Scientist: The target is a DUF6907 domain-containing protein from Streptomyces, possibly just one domain of it: MNILAQATDTRQATPGQAEPATGPQTWTFTNRDTDQPTTVTCMTGCSLDHRGDVATPTFASDIWCQTDRSDVTLPINESGKVEEYRVLGITLNVRPWDEKLSQRLPHASVEVIDDCWIEDLDPDALALVIATLESRLDVLRDSHTQLVKLRAEYEARP

The starting minibinder is: SLRERRERREEKLKKMMEGFLEKFKKTDSKSEKLFLINRFKKRVQRFAQGRLTKETRKVLDQLDEMYEKVEEQ

The predicted pose of the binder on its target:
């Protein structure tokens, strides 16, 4: 972390300009722990708006980066009312100054359905989630086939 | 139920805002007020997790307005 946060870096973000370069964003905040400027290099892909942290002195432990949320919705009929629910939302996160190492390294969160999350997934844990979903997909296909047959059977009942 | 989960989530946001406002009112320092607004804004953003409901957007807009008013003092 400290090697990436160089105090002598003279390159500063120009306010109000779109990012012209492809590299990670670097910005500075007034660190309330030290009353001195601290430089942050965003996690690649971070979409959070850090302007509040640039403008307002804050604690380092309050700094976090997150990718834009990738999700899809499904229409679900609950009690006769169809509503859209988020499923399989995914973010990558890091809190560079968190007290826990697992938070200081990039980790994933997966929203199974509408605010029900599997959090703090390192790469191996996320791979296991992926493998599990792949295995369960075949079961869902079989269940769909069976459901179609069962619905036809019930519609044929006297 | 999913509907009950959404209702609990909206109630939690309301309670978060009420708690913040009580703390904000007890704070006299301009710099501490600005800090509290910024910290709470990040908490609401984490709570929203990238999805802006009408209720969350209203709270974030209100926090931006409060920030500007304190900054003008």

Colleague: Every structure and every verdict on binding here comes from computation, with nothing measured.

Scientist: What does N38L+R51W do in the first trial?

Colleague: The modelled interaction gets weaker. In the binder's second helix, Asn38 hydrogen-bonds to the target's Asp53, and leucine keeps the contact with Gly52 and Thr56 but cannot make that bond. Binder loop residue Trp51 removes a positive charge near the target's Arg86 and also reaches Arg69, which apparently doesn't compensate. The starting design remains the incumbent.

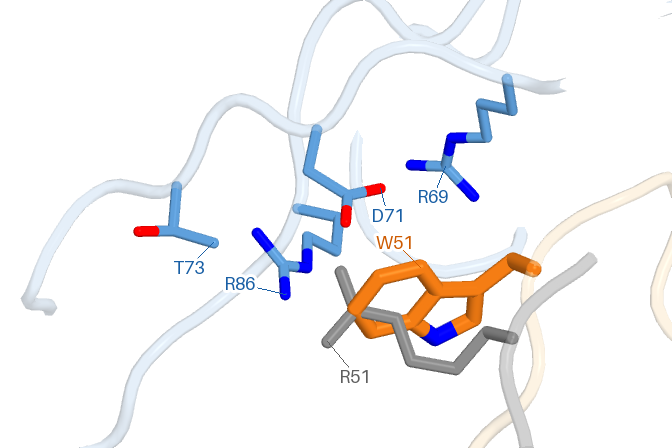
R51W near target Arg69 and Arg86, with the old side chain gray, the new one orange and target residues blue. In every panel, a dashed line is a polar contact in that particular model; the description keeps to bonds found in a majority of the models.

Scientist: How about F35I+R46D, both in the second helix?

Colleague: That pair is predicted to be damaging. The binder's Phe35 lies against the target's Arg32 and Phe59, whereas the smaller isoleucine meets Pro57 instead, and binder Glu32 loses its salt bridge to target Arg32. Asp46 gains a salt bridge with the target's Arg95, so I suspect the missing aromatic ring, though the edits aren't separated.

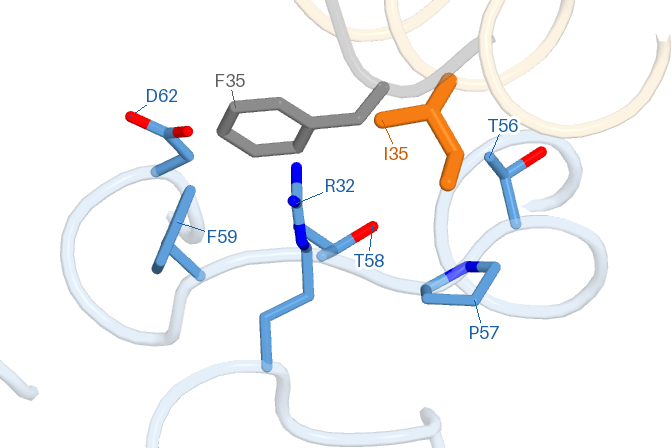
F35I with target Arg32, Pro57 and Phe59.

Scientist: And R3K+N38E?

Colleague: The predicted interaction weakens. In the binder's first helix, position 3 trades a backbone hydrogen bond with target Glu78 for a salt bridge with Glu83. Glu38 retains contact with the target's Thr56 but loses Gly52 and Asp53. An acid is plausibly a poor replacement for a hydrogen-bond donor facing an aspartate.

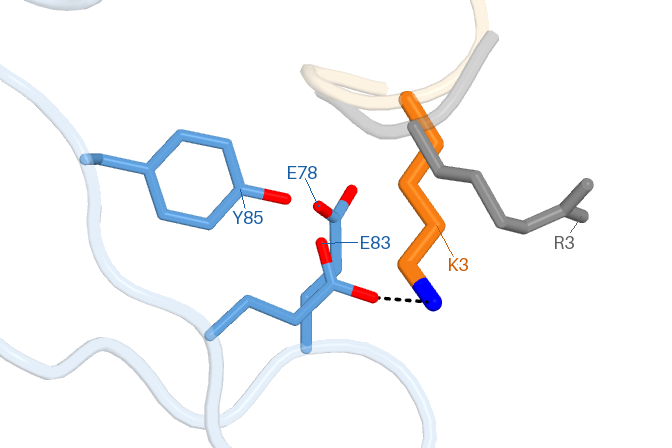
R3K beside target Glu78 and Glu83.

Scientist: What happens with R39H+Q49L?

Colleague: The model finds it damaging. Binder Arg39, in the second helix, has a salt bridge to target Asp62, which histidine reduces to a hydrogen bond. In the binder's loop, Leu49 still touches the target's Trp117 but loses glutamine's hydrogen bonds to it and to Arg69. Either loss of polar pairing could be responsible.

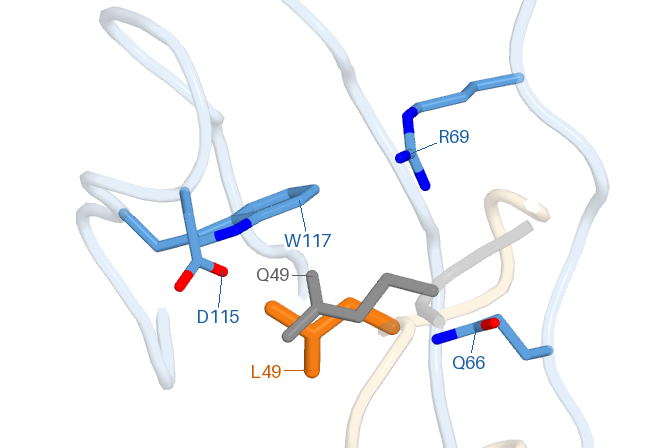
Q49L with target Gln66, Arg69 and Trp117.

Scientist: What comes of R6K+N38Y?

Colleague: The modelled interaction gets much weaker, and the binder can no longer be placed reliably. Its Arg6, in the first helix, normally bridges the target's Glu83 and Asp114, bonds to the Glu84 backbone and rests on Tyr85. Lysine may be unable to span that site, or tyrosine may crowd position 38, but there are no trustworthy new contacts to check.

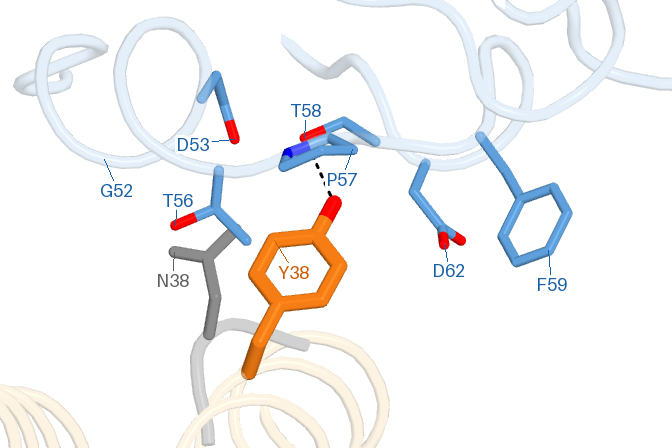
N38Y near target Gly52, Asp53 and Thr56.

Scientist: Take R3Y+E32R next.

Colleague: It is predicted to be severely damaging. Binder Tyr3 keeps the backbone hydrogen bond to target Glu78 and adds another to Tyr85. At binder position 32, however, the salt bridge to the target's own Arg32 disappears, and the new arginine finds no lasting partner. Reversing that charge looks the likelier cause.

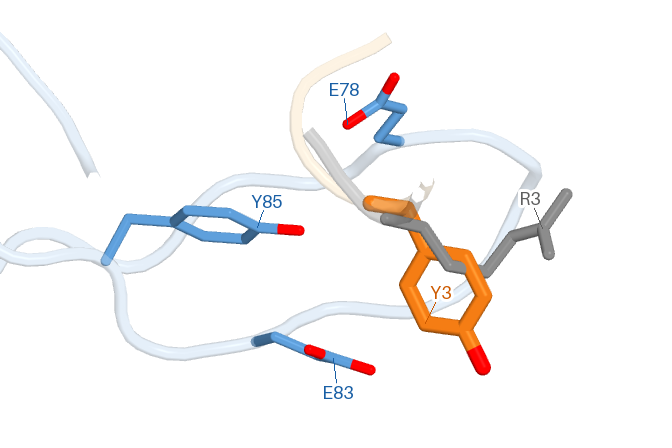
R3Y among target Glu78, Glu83 and Tyr85.

Scientist: Where does Q49N+Y67W leave us?

Colleague: With a stronger modelled interaction, so this becomes the incumbent. The shorter binder Asn49 stays against target Trp117 and hydrogen-bonds to Gln66 in place of Arg69 and Trp117. In the binder's third helix, Trp67 exchanges tyrosine's hydrogen bond to target Thr56 for broad contact with Ala55 and Thr56. Binder Arg5 and Gln45 also settle against target Asp115 and Trp64, respectively. A snugger fit may explain the gain, but neither edit earns the credit alone.

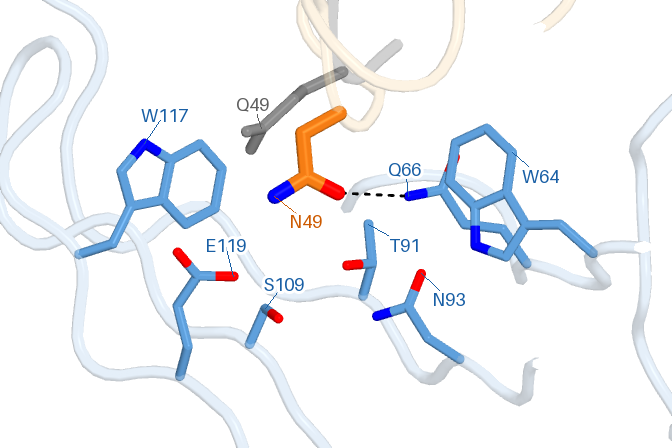
Q49N with target Gln66 and Trp117.

Scientist: On that background, what about F35I+N38D?

Colleague: Predicted binding falls sharply. Binder Ile35 touches target Thr56 instead of Arg32 and Phe59, and the binder's Glu32 again loses its salt bridge. Asp38 puts a negative charge beside the target's Asp53, where asparagine had a hydrogen bond. Lost aromatic contact and charge repulsion may both contribute.

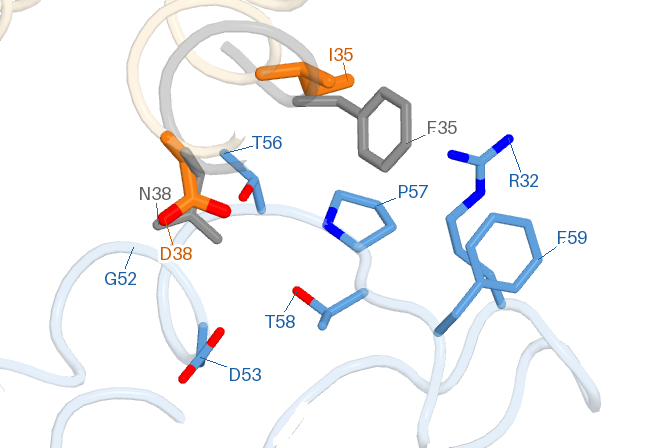
N38D+F35I with target Arg32, Asp53, Thr56 and Phe59.

Scientist: How does L2I+S31E fare?

Colleague: It is predicted to be tolerated, with no real change, so the incumbent stays. Near the binder's N-terminus, Ile2 keeps the target's Tyr85 and Ile113 and exchanges Ile76 for Asp114, while hydrogen bonds from that end to Glu78 disappear. Binder position 31 only grazes the target around Thr56 with either side chain. Both sites seem forgiving.

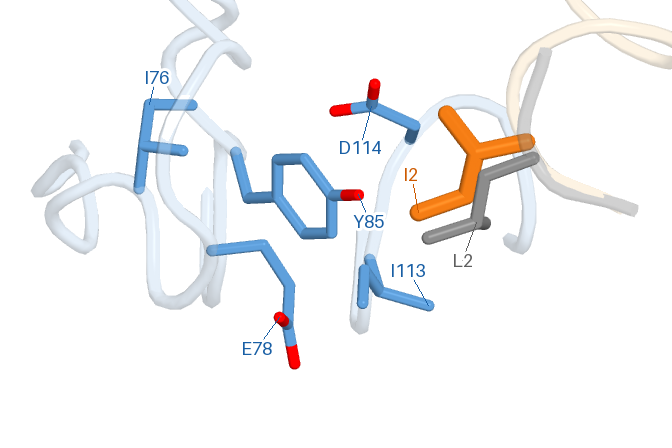
L2I among target Ile76, Tyr85, Ile113 and Asp114.

Scientist: And methionines, L2M+R46M?

Colleague: The modelled interaction is about the same, and neither is kept. Binder Met2 covers target Tyr85 and Ile113, though the Ile76 contact and the bonds to Glu78 go. Met46 lies against the target's Trp64 and Arg95 as arginine did, without the like charge. Removing that apparent repulsion brings no evident net benefit.

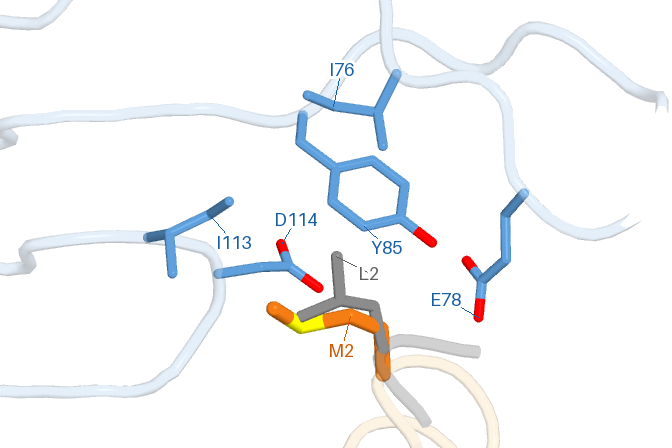
L2M near target Glu78, Tyr85 and Ile113.

Scientist: What is the verdict on R39L+K42E?

Colleague: Heavily damaging in the prediction, which yields no dependable arrangement of the complex. The binder's Arg39 and Lys42 form salt bridges from the second helix to the target's Asp62 and Asp53, respectively. Leucine removes a positive charge and glutamate reverses the other, which probably leaves this acidic patch repelling the helix.

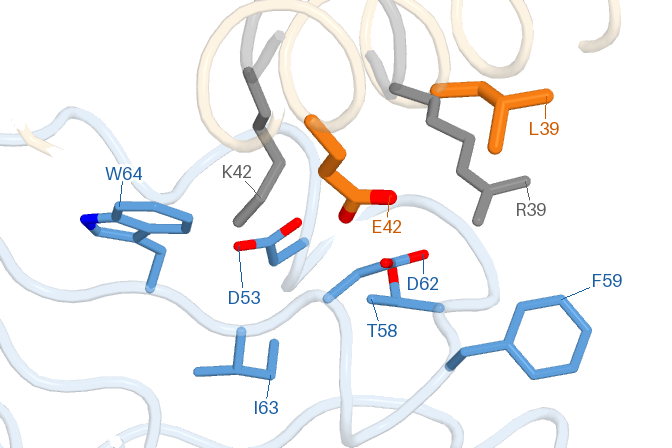
K42E+R39L by target Asp53, Phe59 and Asp62.

Scientist: What about N38Q+K42Y?

Colleague: The modelled interaction becomes far weaker. Binder Gln38 keeps the hydrogen bond to target Asp53 but leaves Thr56. Tyr42 gives up lysine's salt bridge and its bond to the target's Asp62 backbone, while bonding to His50 and Asp53 and reaching Ile63 and Trp64. Those plentiful contacts don't explain the drop, although the larger side chains may fit awkwardly.

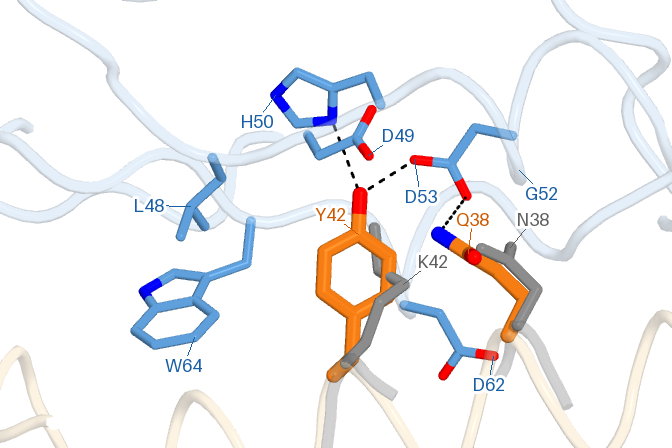
K42Y+N38Q with target His50, Asp53, Asp62 and Trp64.

Scientist: Now L2I+K42H?

Colleague: This pair is predicted to be advantageous and becomes the incumbent. Binder His42 hydrogen-bonds to the target's Asp53 and Trp64 and preserves the bond to the Asp62 backbone, despite losing the salt bridge. Binder Arg46 now bonds to the backbone of target Ser61 and Asp62, while Ile2 rests on Tyr85 and Asp114. Since L2I appeared earlier in a neutral pair, I lean toward the compact histidine ring as the cause, without proof.

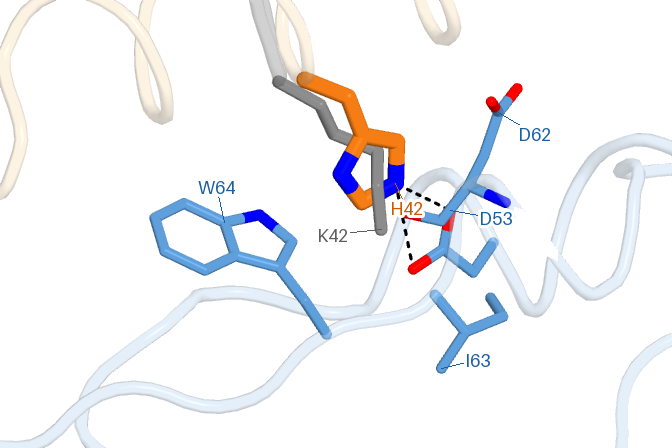
K42H with target Asp53, Asp62 and Trp64.

Scientist: What does R5K+E32K do to that design?

Colleague: Its modelled interaction gets weaker, and the binder shifts position. Arg5 in its first helix had touched target Cys116, and Glu32 had paired with target Arg32, but neither lysine holds a contact. Binder Ile2 also leaves the target's Tyr85 and Asp114. This fits the earlier charge reversal at position 32, though losing Arg5 may matter too.

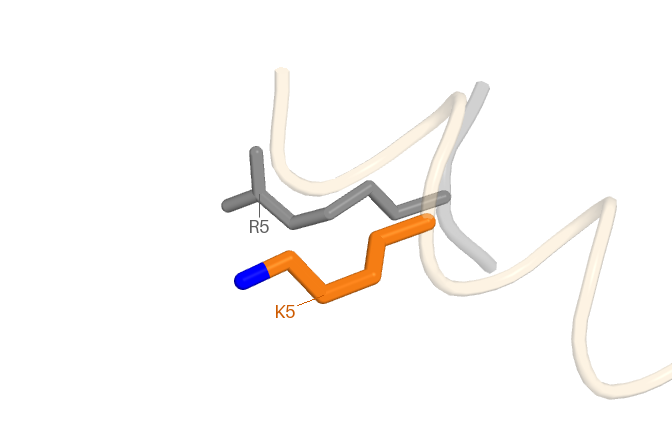
R5K, with the old binder laid onto the new pose and no target residue close enough to draw.

Scientist: How about R3K+R9I?

Colleague: The prediction is essentially unchanged, so the pair is tolerated but not adopted. In this incumbent, binder Arg3 touches target Glu78 and pairs with Glu83, and lysine does neither consistently. Ile9, further along the first helix, keeps contact with target Asp115 without arginine's salt bridge. Those charge pairs appear dispensable, which hints that N38E was the trouble in the earlier R3K trial.

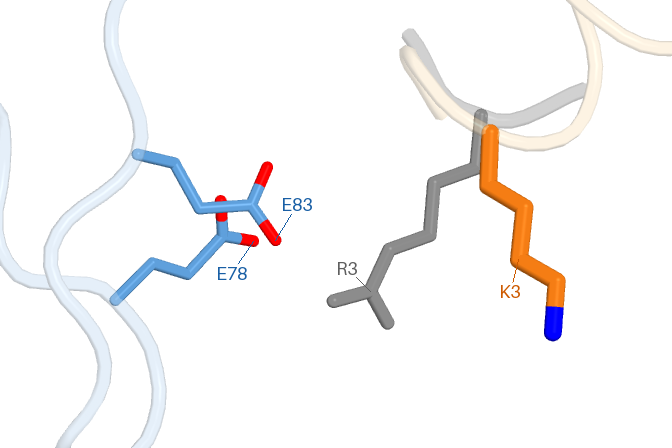
R3K near target Glu78 and Glu83.

Scientist: And R5E+R9Q?

Colleague: They are predicted to be damaging. Binder positions 5 and 9 lose hold of target Cys116 and Asp115, the binder moves, and its Ile2 again leaves target Tyr85 and Asp114. Both replacements of Arg5 have come with such a shift, so it may help seat the first helix, although a second edit accompanied each.

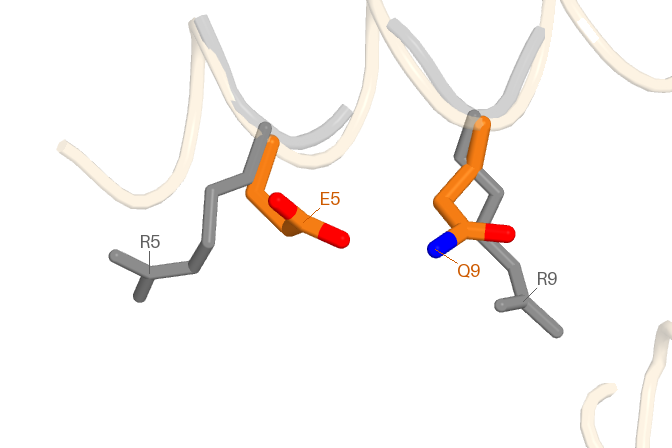
R5E+R9Q, with the old binder overlaid on the new pose and no target residue near enough to show.

Scientist: What follows from R9K+L52E?

Colleague: Little change in the modelled interaction, and the incumbent stands. Binder Lys9 preserves arginine's contact and salt bridge with target Asp115. In the binder's loop, Leu52 only brushes the target's Arg86, and glutamate makes a backbone hydrogen bond to it with no evident payoff.

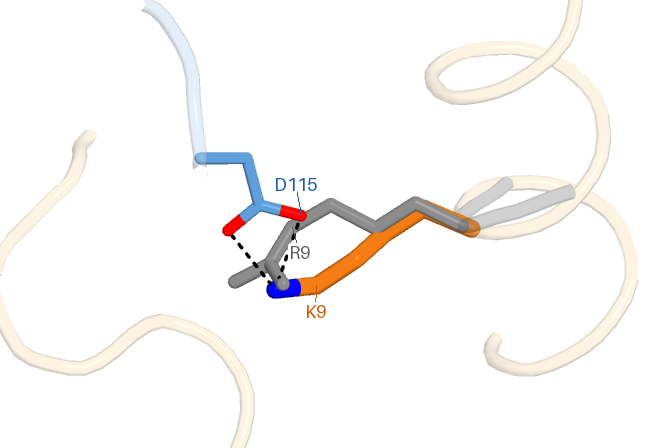
R9K beside target Asp115.

Scientist: What about L34I+R46E?

Colleague: It is predicted to be tolerated, leaving things about level. Binder Ile34 in the second helix meets target Thr56 more fully, while binder Trp67 moves from Thr56 toward Gly52. Glu46 stays on the target's Trp64 and gains a salt bridge to Arg95, but loses arginine's bonds to the Ser61 and Asp62 backbone. Gains and losses may cancel, and the pair isn't carried forward.

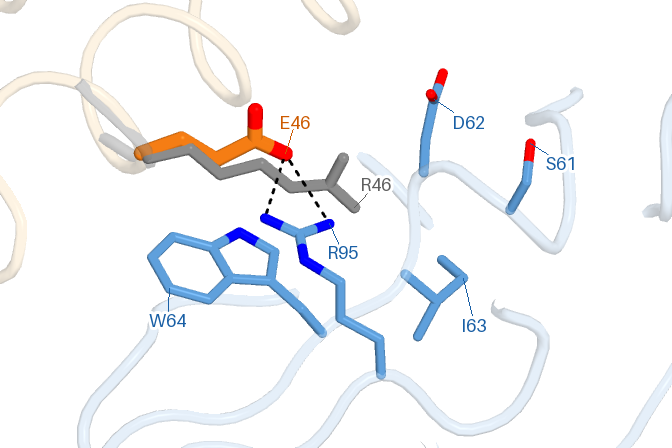
R46E with target Ser61, Asp62, Trp64 and Arg95.

Scientist: Which design is best overall?

Colleague: The one carrying L2I+K42H+Q49N+Y67W. Its modelled interaction is far stronger than the starting design's, and its interface is predicted with confidence: SIRERRERREEKLKKMMEGFLEKFKKTDSKSEKLFLINRFKHRVQRFANGRLTKETRKVLDQLDEMWEKVEEQ

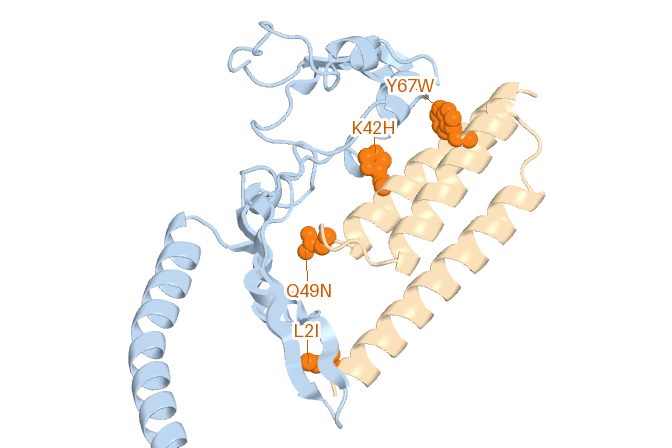
The final complex, with the target pale blue, the binder pale orange and side chains that differ from the start as orange spheres.

Scientist: So what does this target want from a binder?

Colleague: The predictions favor a second helix that offers hydrogen-bond donors to the target's Asp53 and Asp62: a small neutral Asn38, a positive Arg39 and a compact His42. Next to them, aromatic Phe35 covers target Arg32 and Phe59, and acidic Glu32 pairs with that arginine. Polar Asn49 suits the target's Gln66 and Trp117, and broad Trp67 suits Ala55 and Thr56.

In the first helix, they favor Arg6 between target Glu83 and Asp114, Arg5 by Cys116, and a hydrophobic residue at position 2 against Tyr85. Binder positions 3, 9 and 46 allow some variety, and pairing 46 with target Arg95 brings no clear gain.

The things to avoid are a positive charge at binder position 32, isoleucine at 35, acids at 38 or 42, and tyrosine at either of those sites. Because every trial changes a pair of residues, each of these preferences remains an inference.